# A minibinder against an AMMECR1 domain-containing protein

## The starting design and how it sits

The target is an AMMECR1 domain-containing protein from an Atribacteria bacterium, possibly just one domain of it. Every structure and binding verdict here comes from computation, not experiment.

Target sequence: MKAKEESAYVRLARETVENYIKHGKIITPPLGLPEEMTNQKAGAFVSIKKFGNLRGCIGTFMPTQENIAQEIIKNAISAAVDDPRFSPVTVSELGDLIIFSSLF

Starting binder, 89 residues: ERRYNAMLLFERKDDPDDMVQVPLRNATREEIEEKIRENIREGWIPENVTLGFADEEDGEPYRYSVEYDPETGILRFSGPDGSYEFNAQ

Modelled complex:
Amino acid sequence: MKAKEESAYVRLARETVENYIKHGKIITPPLGLPEEMTNQKAGAFVSIKKFGNLRGCIGTFMPTQENIAQEIIKNAISAAVDDPRFSPVTVSELGDLIIFSSLF
Amino acid sequence: ERRYNAMLLFERKDDPDDMVQVPLRNATREEIEEKIRENIREGWIPENVTLGFADEEDGEPYRYSVEYDPETGILRFSGPDGSYEFNAQ
């Protein structure tokens, strides 16, 4: 996946982090996602970098949520605010983040 | 022998925003180390390693910060249970 074109996984993870950090909102899966993201279960990982450095990386090795979209939403929030190696992401950092997501 | 589920995070040497996550399921330590060597040979730089015991998929994973020294070929993992290193060349 090139950074210029984002996958549906990456787009969902970015939207999740932005809404959570800006507004305290946990989004629900938006309409128009690929069907497998709402019809299948998997573990998923979300990785966040800032200026070339790791900023958070949280994931699951098995499904813990109803579907892939909800798994990504949960892990994106955790990568942004619950990785014990890092402080929570702040609003001022959002424009500097590079986010990646993939299934396990 | 102990087996793990692992998610390996790499970045491209010439583009740190170009990332890949490489899964290994039910892998030994030796298999994980060899996968890391393969990716280093292909021009990737290891950034993060997350491990879980393969027989405890709902257990809390171990997250390791990773430092690779291309001059010596030594990869060092630093996590909550300590650190270890191996030759990744």

The binder meets the target mainly through its strands. Strand 1 lies against target Phe45, Ser47, Phe61 and Phe104, with binder Glu11 forming a salt bridge to target Lys49. Strand 2 covers target Ile98, Phe100 and Ser102, while strands 3 and 4 reach target Leu54, Cys57 and Arg85. Each step makes one or more swaps in the best design so far.

## Strands 1 and 2 and the target's phenylalanines

Step 1 is p.Val20Met, on strand 2, where the valine only grazes target Phe100. Against the target, the swap makes for a better predicted binder and is carried forward. Methionine also only grazes that ring, so the contacts do not explain the gain.

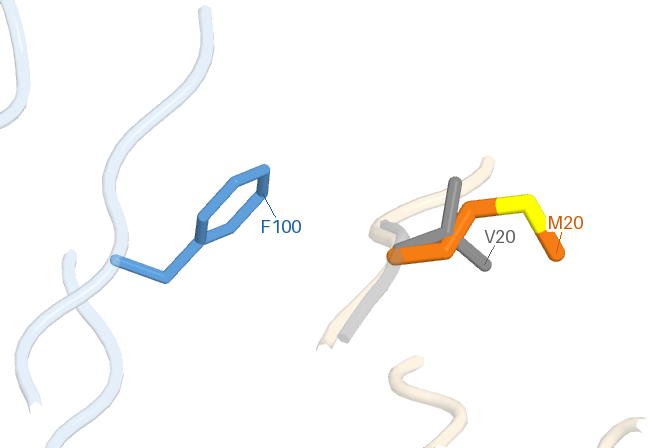
The p.Val20Met swap beside target Phe100, with the old side chain gray, the new one orange and target residues blue. Each close-up shows one of several predicted models, with close polar atoms joined by dashes; the text follows the consensus of the predictions, so the two can differ.

Step 2 is p.Ala6Gln + p.Glu57Asn. Binder Ala6, on strand 1, brushes target Phe61 and Phe104, and loop residue Glu57 rests on target Met62. With both introduced, the computed verdict is severe impairment, and they are dropped. Gln6 remains marginal, Asn57 lets go of Met62, and binder Met7 loses target Phe104. The contacts suggest a shifted fit, which either swap could cause.

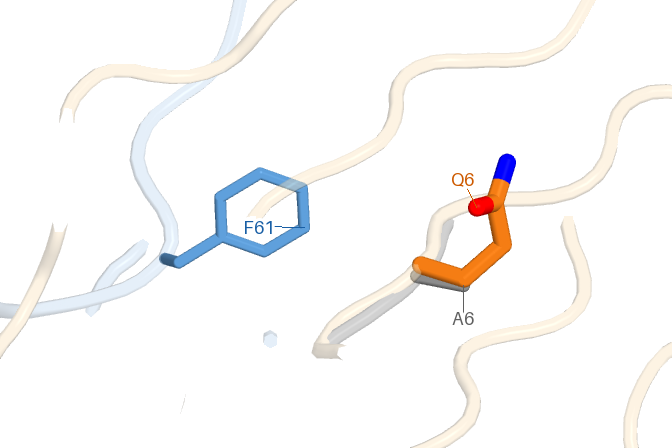
The p.Ala6Gln swap beside target Phe61.

Step 3 is p.Asn5Leu + p.Gln21His. On strand 1, Asn5 lies against target Phe61 and Phe104. On strand 2, Gln21 hydrogen-bonds to target Ser47 and Ser102 and leans on Phe100. When the pair enters the best design so far, predicted binding improves, and both stay.

Leu5 meets the same rings with a nonpolar side chain. His21 keeps the serine bonds and adds packing against target Phe45, Ser101 and Ser102, plausibly because its ring offers both polar atoms and a flat face. The credit cannot be divided between them.

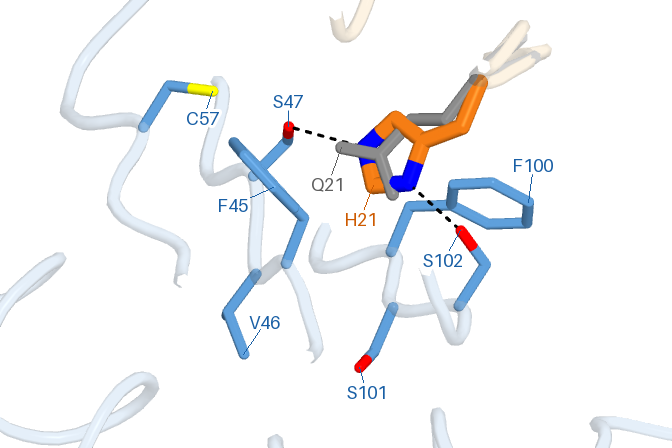
The p.Gln21His swap among target Phe45, Ser47, Phe100, Ser101 and Ser102.

Step 4 is p.Met7Trp + p.Glu47Tyr + p.Tyr64Gln. Binder Met7, on strand 1, sits against target Phe45 and Phe104. Glu47, on strand 3, skims target Lys49 and Leu54, and Tyr64, on strand 4, skims Arg85. The modelled interaction loses much of its strength, and the set is discarded.

Trp7 spreads to further target residues, including Ala44, Phe61 and Leu103. Tyr47 hydrogen-bonds to target Ser47, and Gln64 makes a backbone hydrogen bond with Arg85. However, binder Leu9 and His21 each lose a contact, so the added bulk may disturb the surrounding fit.

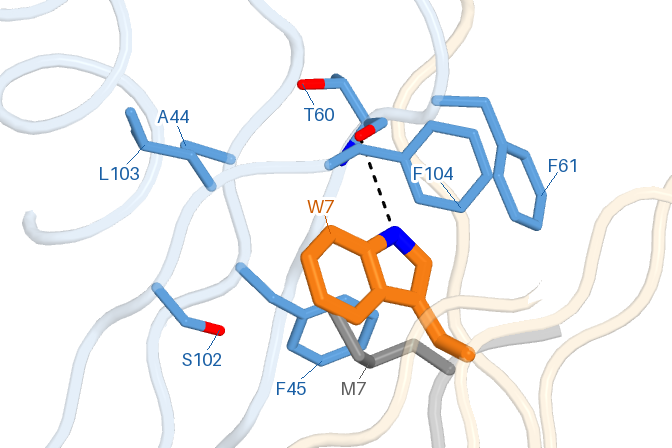
The p.Met7Trp swap among target Ala44, Phe45, Thr60, Phe61, Leu103 and Phe104.

## Around target Arg85, Lys49 and Phe104

Step 5 is p.Ser65Thr, on strand 4, where the serine hydrogen-bonds to target Arg85. According to the prediction, the binder is about as good at holding the target as before, and serine stays. Threonine makes only glancing contact, while binder Arg63 settles against Arg85. The hydrogen bond appears dispensable.

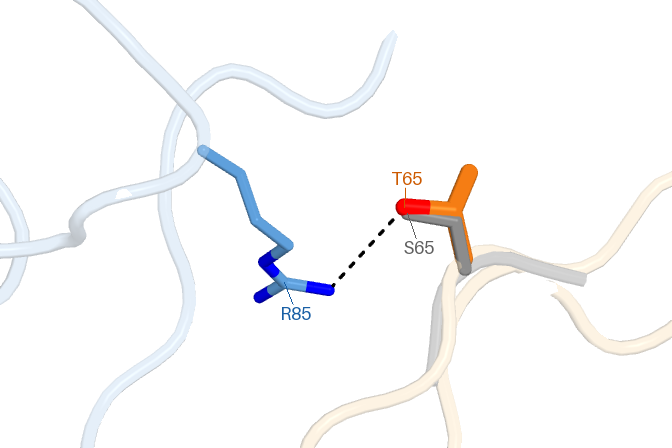
The p.Ser65Thr swap beside target Arg85.

Step 6 is p.Met19Leu, on strand 2, where methionine lies against target Lys49, Ile98, Ile99 and Phe100. In the model, the binder is no more or less sticky, and the swap is not adopted. Leucine keeps all but Ile99, so a similarly sized nonpolar group seems sufficient. Target Lys49 trades a backbone hydrogen bond with binder Pro16 for a salt bridge with binder Glu47.

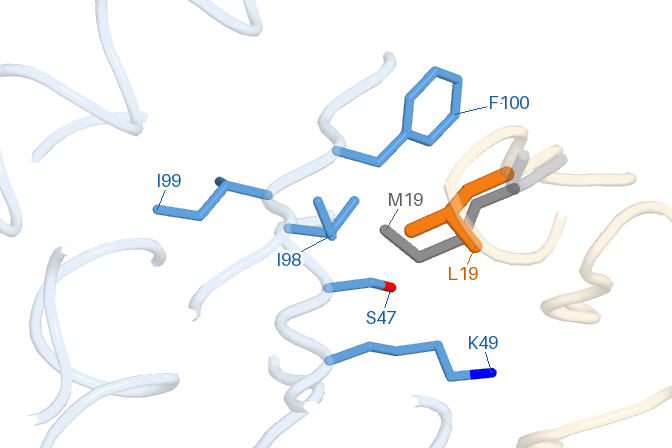
The p.Met19Leu swap near target Lys49, Ile98, Ile99 and Phe100.

Step 7 is p.Glu11Asp + p.Leu24Phe + p.Asn48Trp. Binder Glu11 pairs with target Lys49, and Leu24, on strand 2, brushes Phe104. Asn48, on strand 3, rests on target Leu54 and Cys57 and hydrogen-bonds to Arg85. Together the swaps make for a much worse predicted binder and are set aside.

Asp11 keeps the salt bridge, and Phe24 remains peripheral. Trp48 packs against the same neighbours as asparagine, but both it and binder Ser65 lack their former hydrogen bonds to Arg85. A large ring crowding out the arginine's polar partners is plausible, though no swap is isolated.

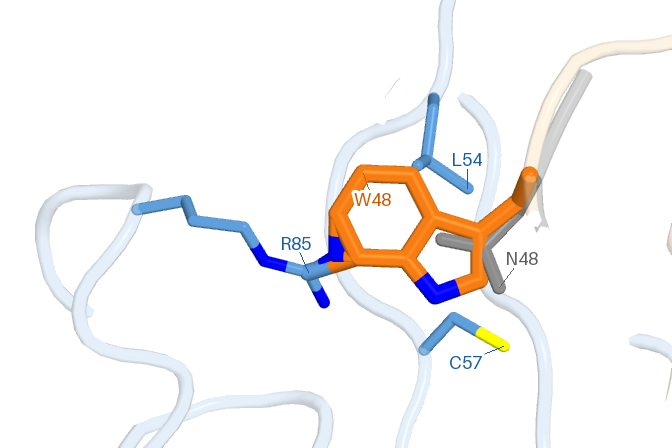
The p.Asn48Trp swap among target Leu54, Cys57 and Arg85.

Step 8 is p.Leu24Ala, shortening the binder side chain that brushes target Phe104. The computed verdict is essentially no change, and leucine stays. Alanine has the same faint contact, suggesting that this side chain contributes little.

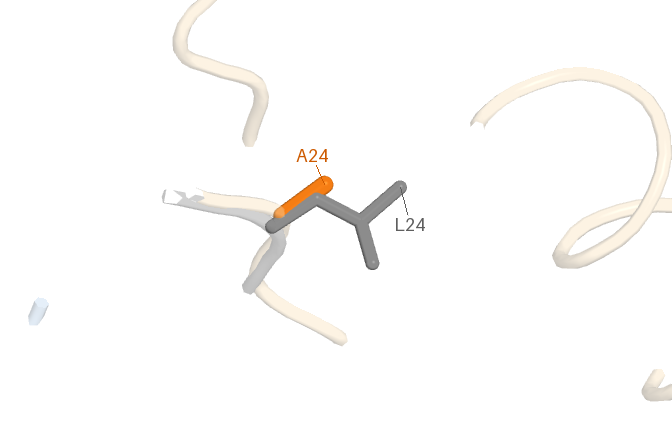
The p.Leu24Ala swap, with no target residue close enough to be drawn.

## Around target Phe61, Met62 and Lys49

Step 9 is p.Met19Leu + p.Gly52Val + p.Glu57Pro. Binder Met19 covers target Lys49 and Ile98 through Phe100. Gly52, on strand 3, scarcely reaches target Phe61, and Glu57 rests on Met62. When these enter the best design so far, predicted binding improves, and all three are carried forward.

Val52 now packs against Phe61. Pro57 keeps the Met62 contact, joined by binder Asp58, and Leu19 behaves as before, with binder Glu47 again bridging to Lys49. Since p.Met19Leu alone was neutral, the gain probably involves the other swaps. Valine suits a strand and supplies nonpolar surface, while proline may steady the loop.

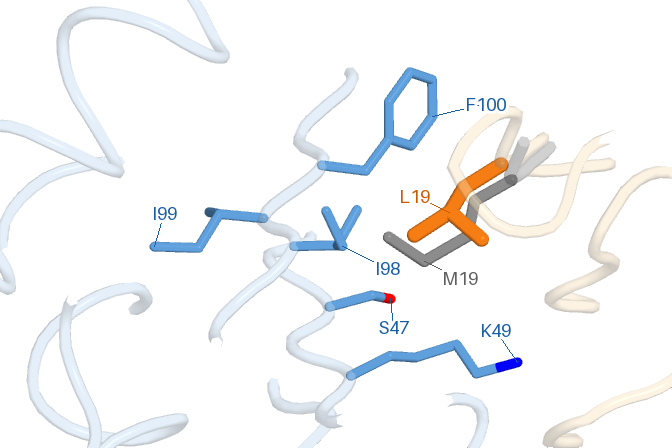
The p.Met19Leu swap with target Ser47, Lys49, Ile98, Ile99 and Phe100.

Step 10 is p.Leu19Phe, replacing the leucine against target Lys49, Ile98 and Phe100. The modelled interaction loses strength, so leucine stays. Phe19 adds packing with target Ala3 and Ser47 and a backbone-to-backbone hydrogen bond with Ala3, while binder Glu47 stops packing against Lys49. Despite the extra contacts, a rigid ring may fit less comfortably than leucine or methionine.

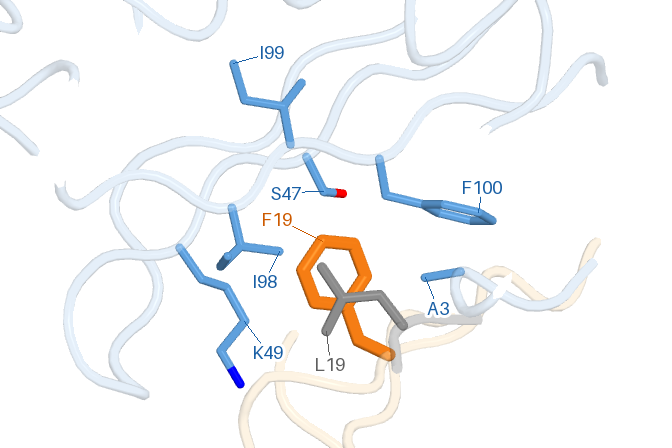
The p.Leu19Phe swap among target Ala3, Ser47, Lys49, Ile98 and Phe100.

Step 11 is p.Glu47Leu + p.Asn48Asp. Binder Glu47 bridges to target Lys49, and Asn48 hydrogen-bonds to Arg85 beside Leu54 and Cys57. According to the prediction, the binder holds the target no better or worse, and neither swap is kept. Leu47 retains packing but loses the salt bridge, while Asp48 forms one with Arg85. The effects may cancel, or both may be small.

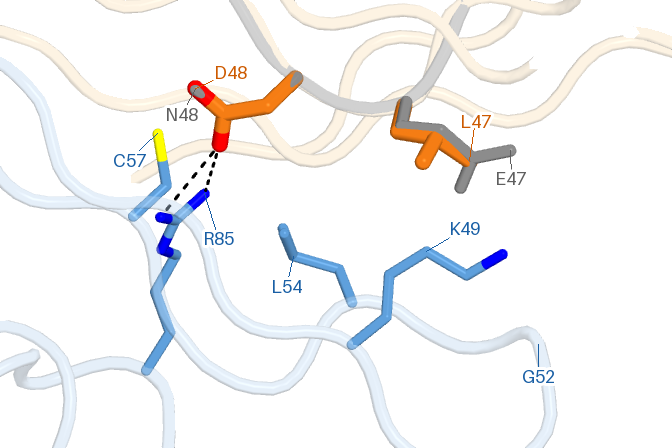
The p.Glu47Leu + p.Asn48Asp swaps near target Lys49, Leu54, Cys57 and Arg85.

Step 12 is p.Ala6Pro, at the strand 1 alanine that brushes target Phe61 and Phe104. The binder is predicted to be far less sticky, and alanine stays. No reliable bound arrangement emerges, so new contacts cannot be read. Proline lacks a backbone amide hydrogen and restricts the chain, which may distort the strand carrying binder Leu5 and Met7.

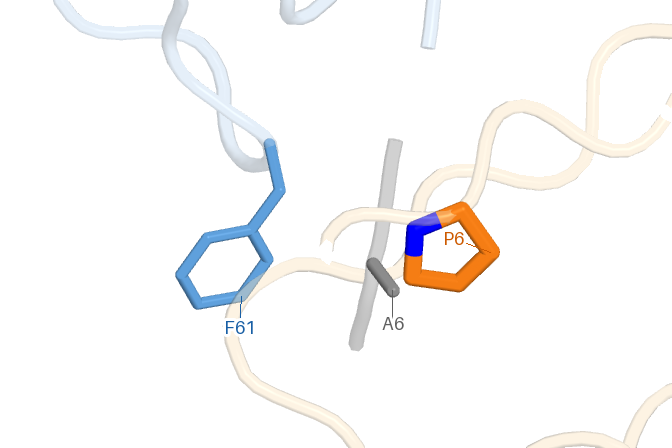
The p.Ala6Pro swap beside target Phe61.

## The helix, the Met62 contact and the sheet

Step 13 is p.Arg29Gln, on helix 1, where arginine has no lasting contact with the target. The swap makes for an essentially unchanged predicted binder and is not kept. Glutamine has no lasting contact either, which probably explains the indifference. Elsewhere, binder Ser65 loses its bond to target Arg85 and Glu47 its packing on Lys49, without evident cost.

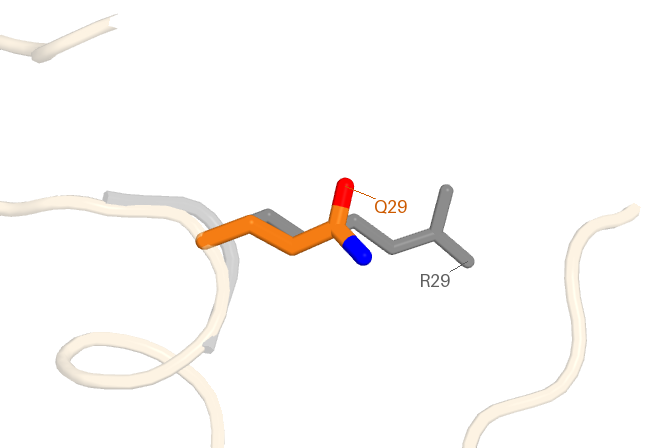
The p.Arg29Gln swap, with no target residue near enough to be drawn.

Step 14 is p.Asp58Gly, in the binder loop, where aspartate lies against target Met62. The computed verdict is no real change, and aspartate stays. Glycine nearly loses the contact, but binder Pro57 still covers Met62, which may be enough.

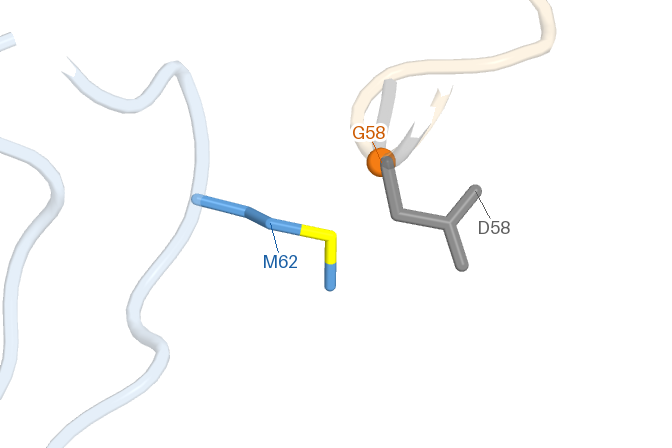
The p.Asp58Gly swap beside target Met62.

Step 15 is p.Ser65Met, again replacing the serine bonded to target Arg85. With this swap in the best design so far, predicted binding holds steady, and serine is retained. Methionine gives up the bond and packs against target Leu54 instead. As with threonine, the position appears tolerant.

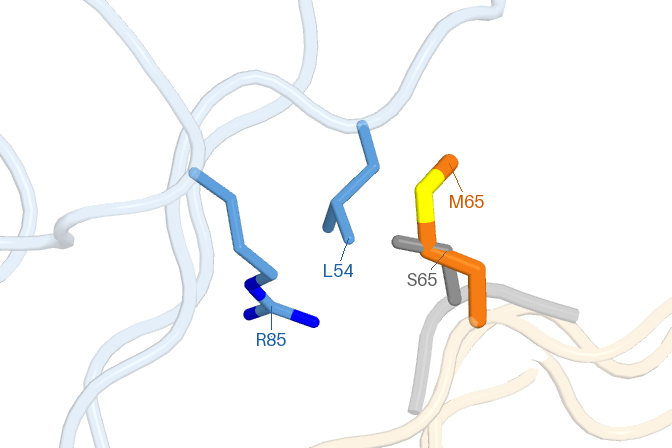
The p.Ser65Met swap near target Leu54 and Arg85.

Step 16 is p.Ala6Leu + p.Thr50Met. Binder Ala6 brushes target Phe61 and Phe104, and Thr50, on strand 3, sits against Phe45 and Phe61. The modelled interaction loses strength, and both are dropped.

Leu6 remains marginal, while Met50 keeps Phe45 but exchanges Phe61 for target Cys57. Binder Leu9, Leu19 and His21 also lose contacts. The longer side chains may shift the sheet, though their separate effects are unknown.

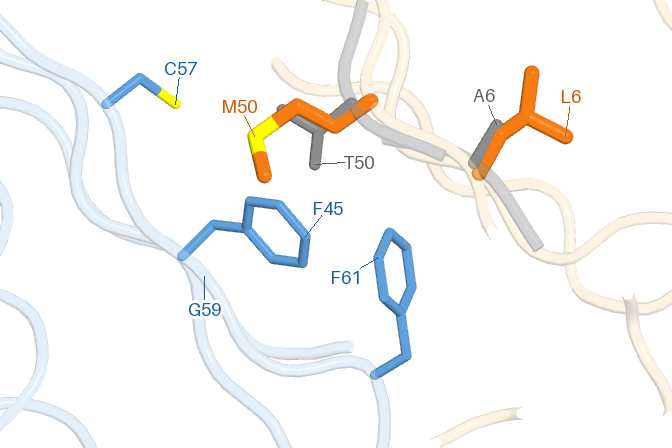
The p.Ala6Leu + p.Thr50Met swaps near target Phe45, Cys57, Gly59 and Phe61.

## The whole interface

The best design overall comes from step 9 and carries p.Asn5Leu + p.Met19Leu + p.Val20Met + p.Gln21His + p.Gly52Val + p.Glu57Pro. It is predicted to bind far better than the start, with a confidently modelled interface.

Final binder: ERRYLAMLLFERKDDPDDLMHVPLRNATREEIEEKIRENIREGWIPENVTLVFADEPDGEPYRYSVEYDPETGILRFSGPDGSYEFNAQ

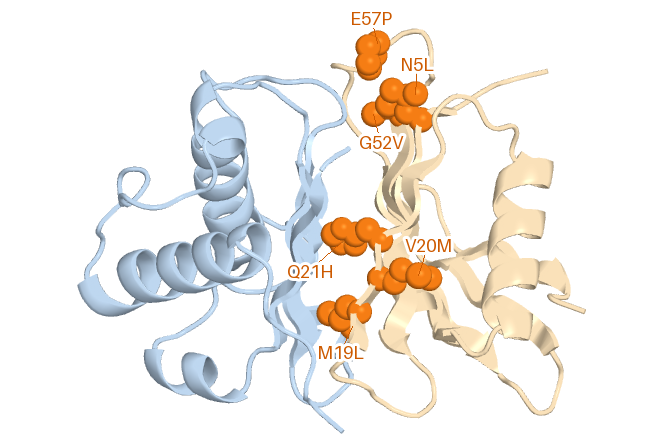
The final complex, with the target pale blue, the binder pale orange and side chains that differ from the start as orange spheres.

## What this target wants

The predictions favor moderately sized, largely nonpolar side chains over target Phe45, Phe61 and Phe104, supplied by binder Leu5, Met7, Thr50 and Val52. Binder His21 combines packing with hydrogen bonds to target Ser47 and Ser102, and Pro57 covers Met62. Support for Leu5, His21, Val52 and Pro57 comes only from combined swaps. Position 19 suits leucine or methionine, and methionine is favored over valine at position 20 for no evident reason.

Polar partners complete the modelled interface: binder Glu11 and Glu47 meet target Lys49, Asp18 meets Lys4, and a small polar residue at position 48 meets Arg85. Binder positions 24, 29, 58 and 65 tolerate the single swaps tried.

The predictions argue against proline at binder position 6 and phenylalanine at 19. Less certainly, they disfavor the other replacements of Ala6, tryptophan at 7 or 48, tyrosine at 47, methionine at 50 and asparagine at 57, all seen only in combinations. Here, a larger side chain that touches more of the target does not reliably improve predicted binding.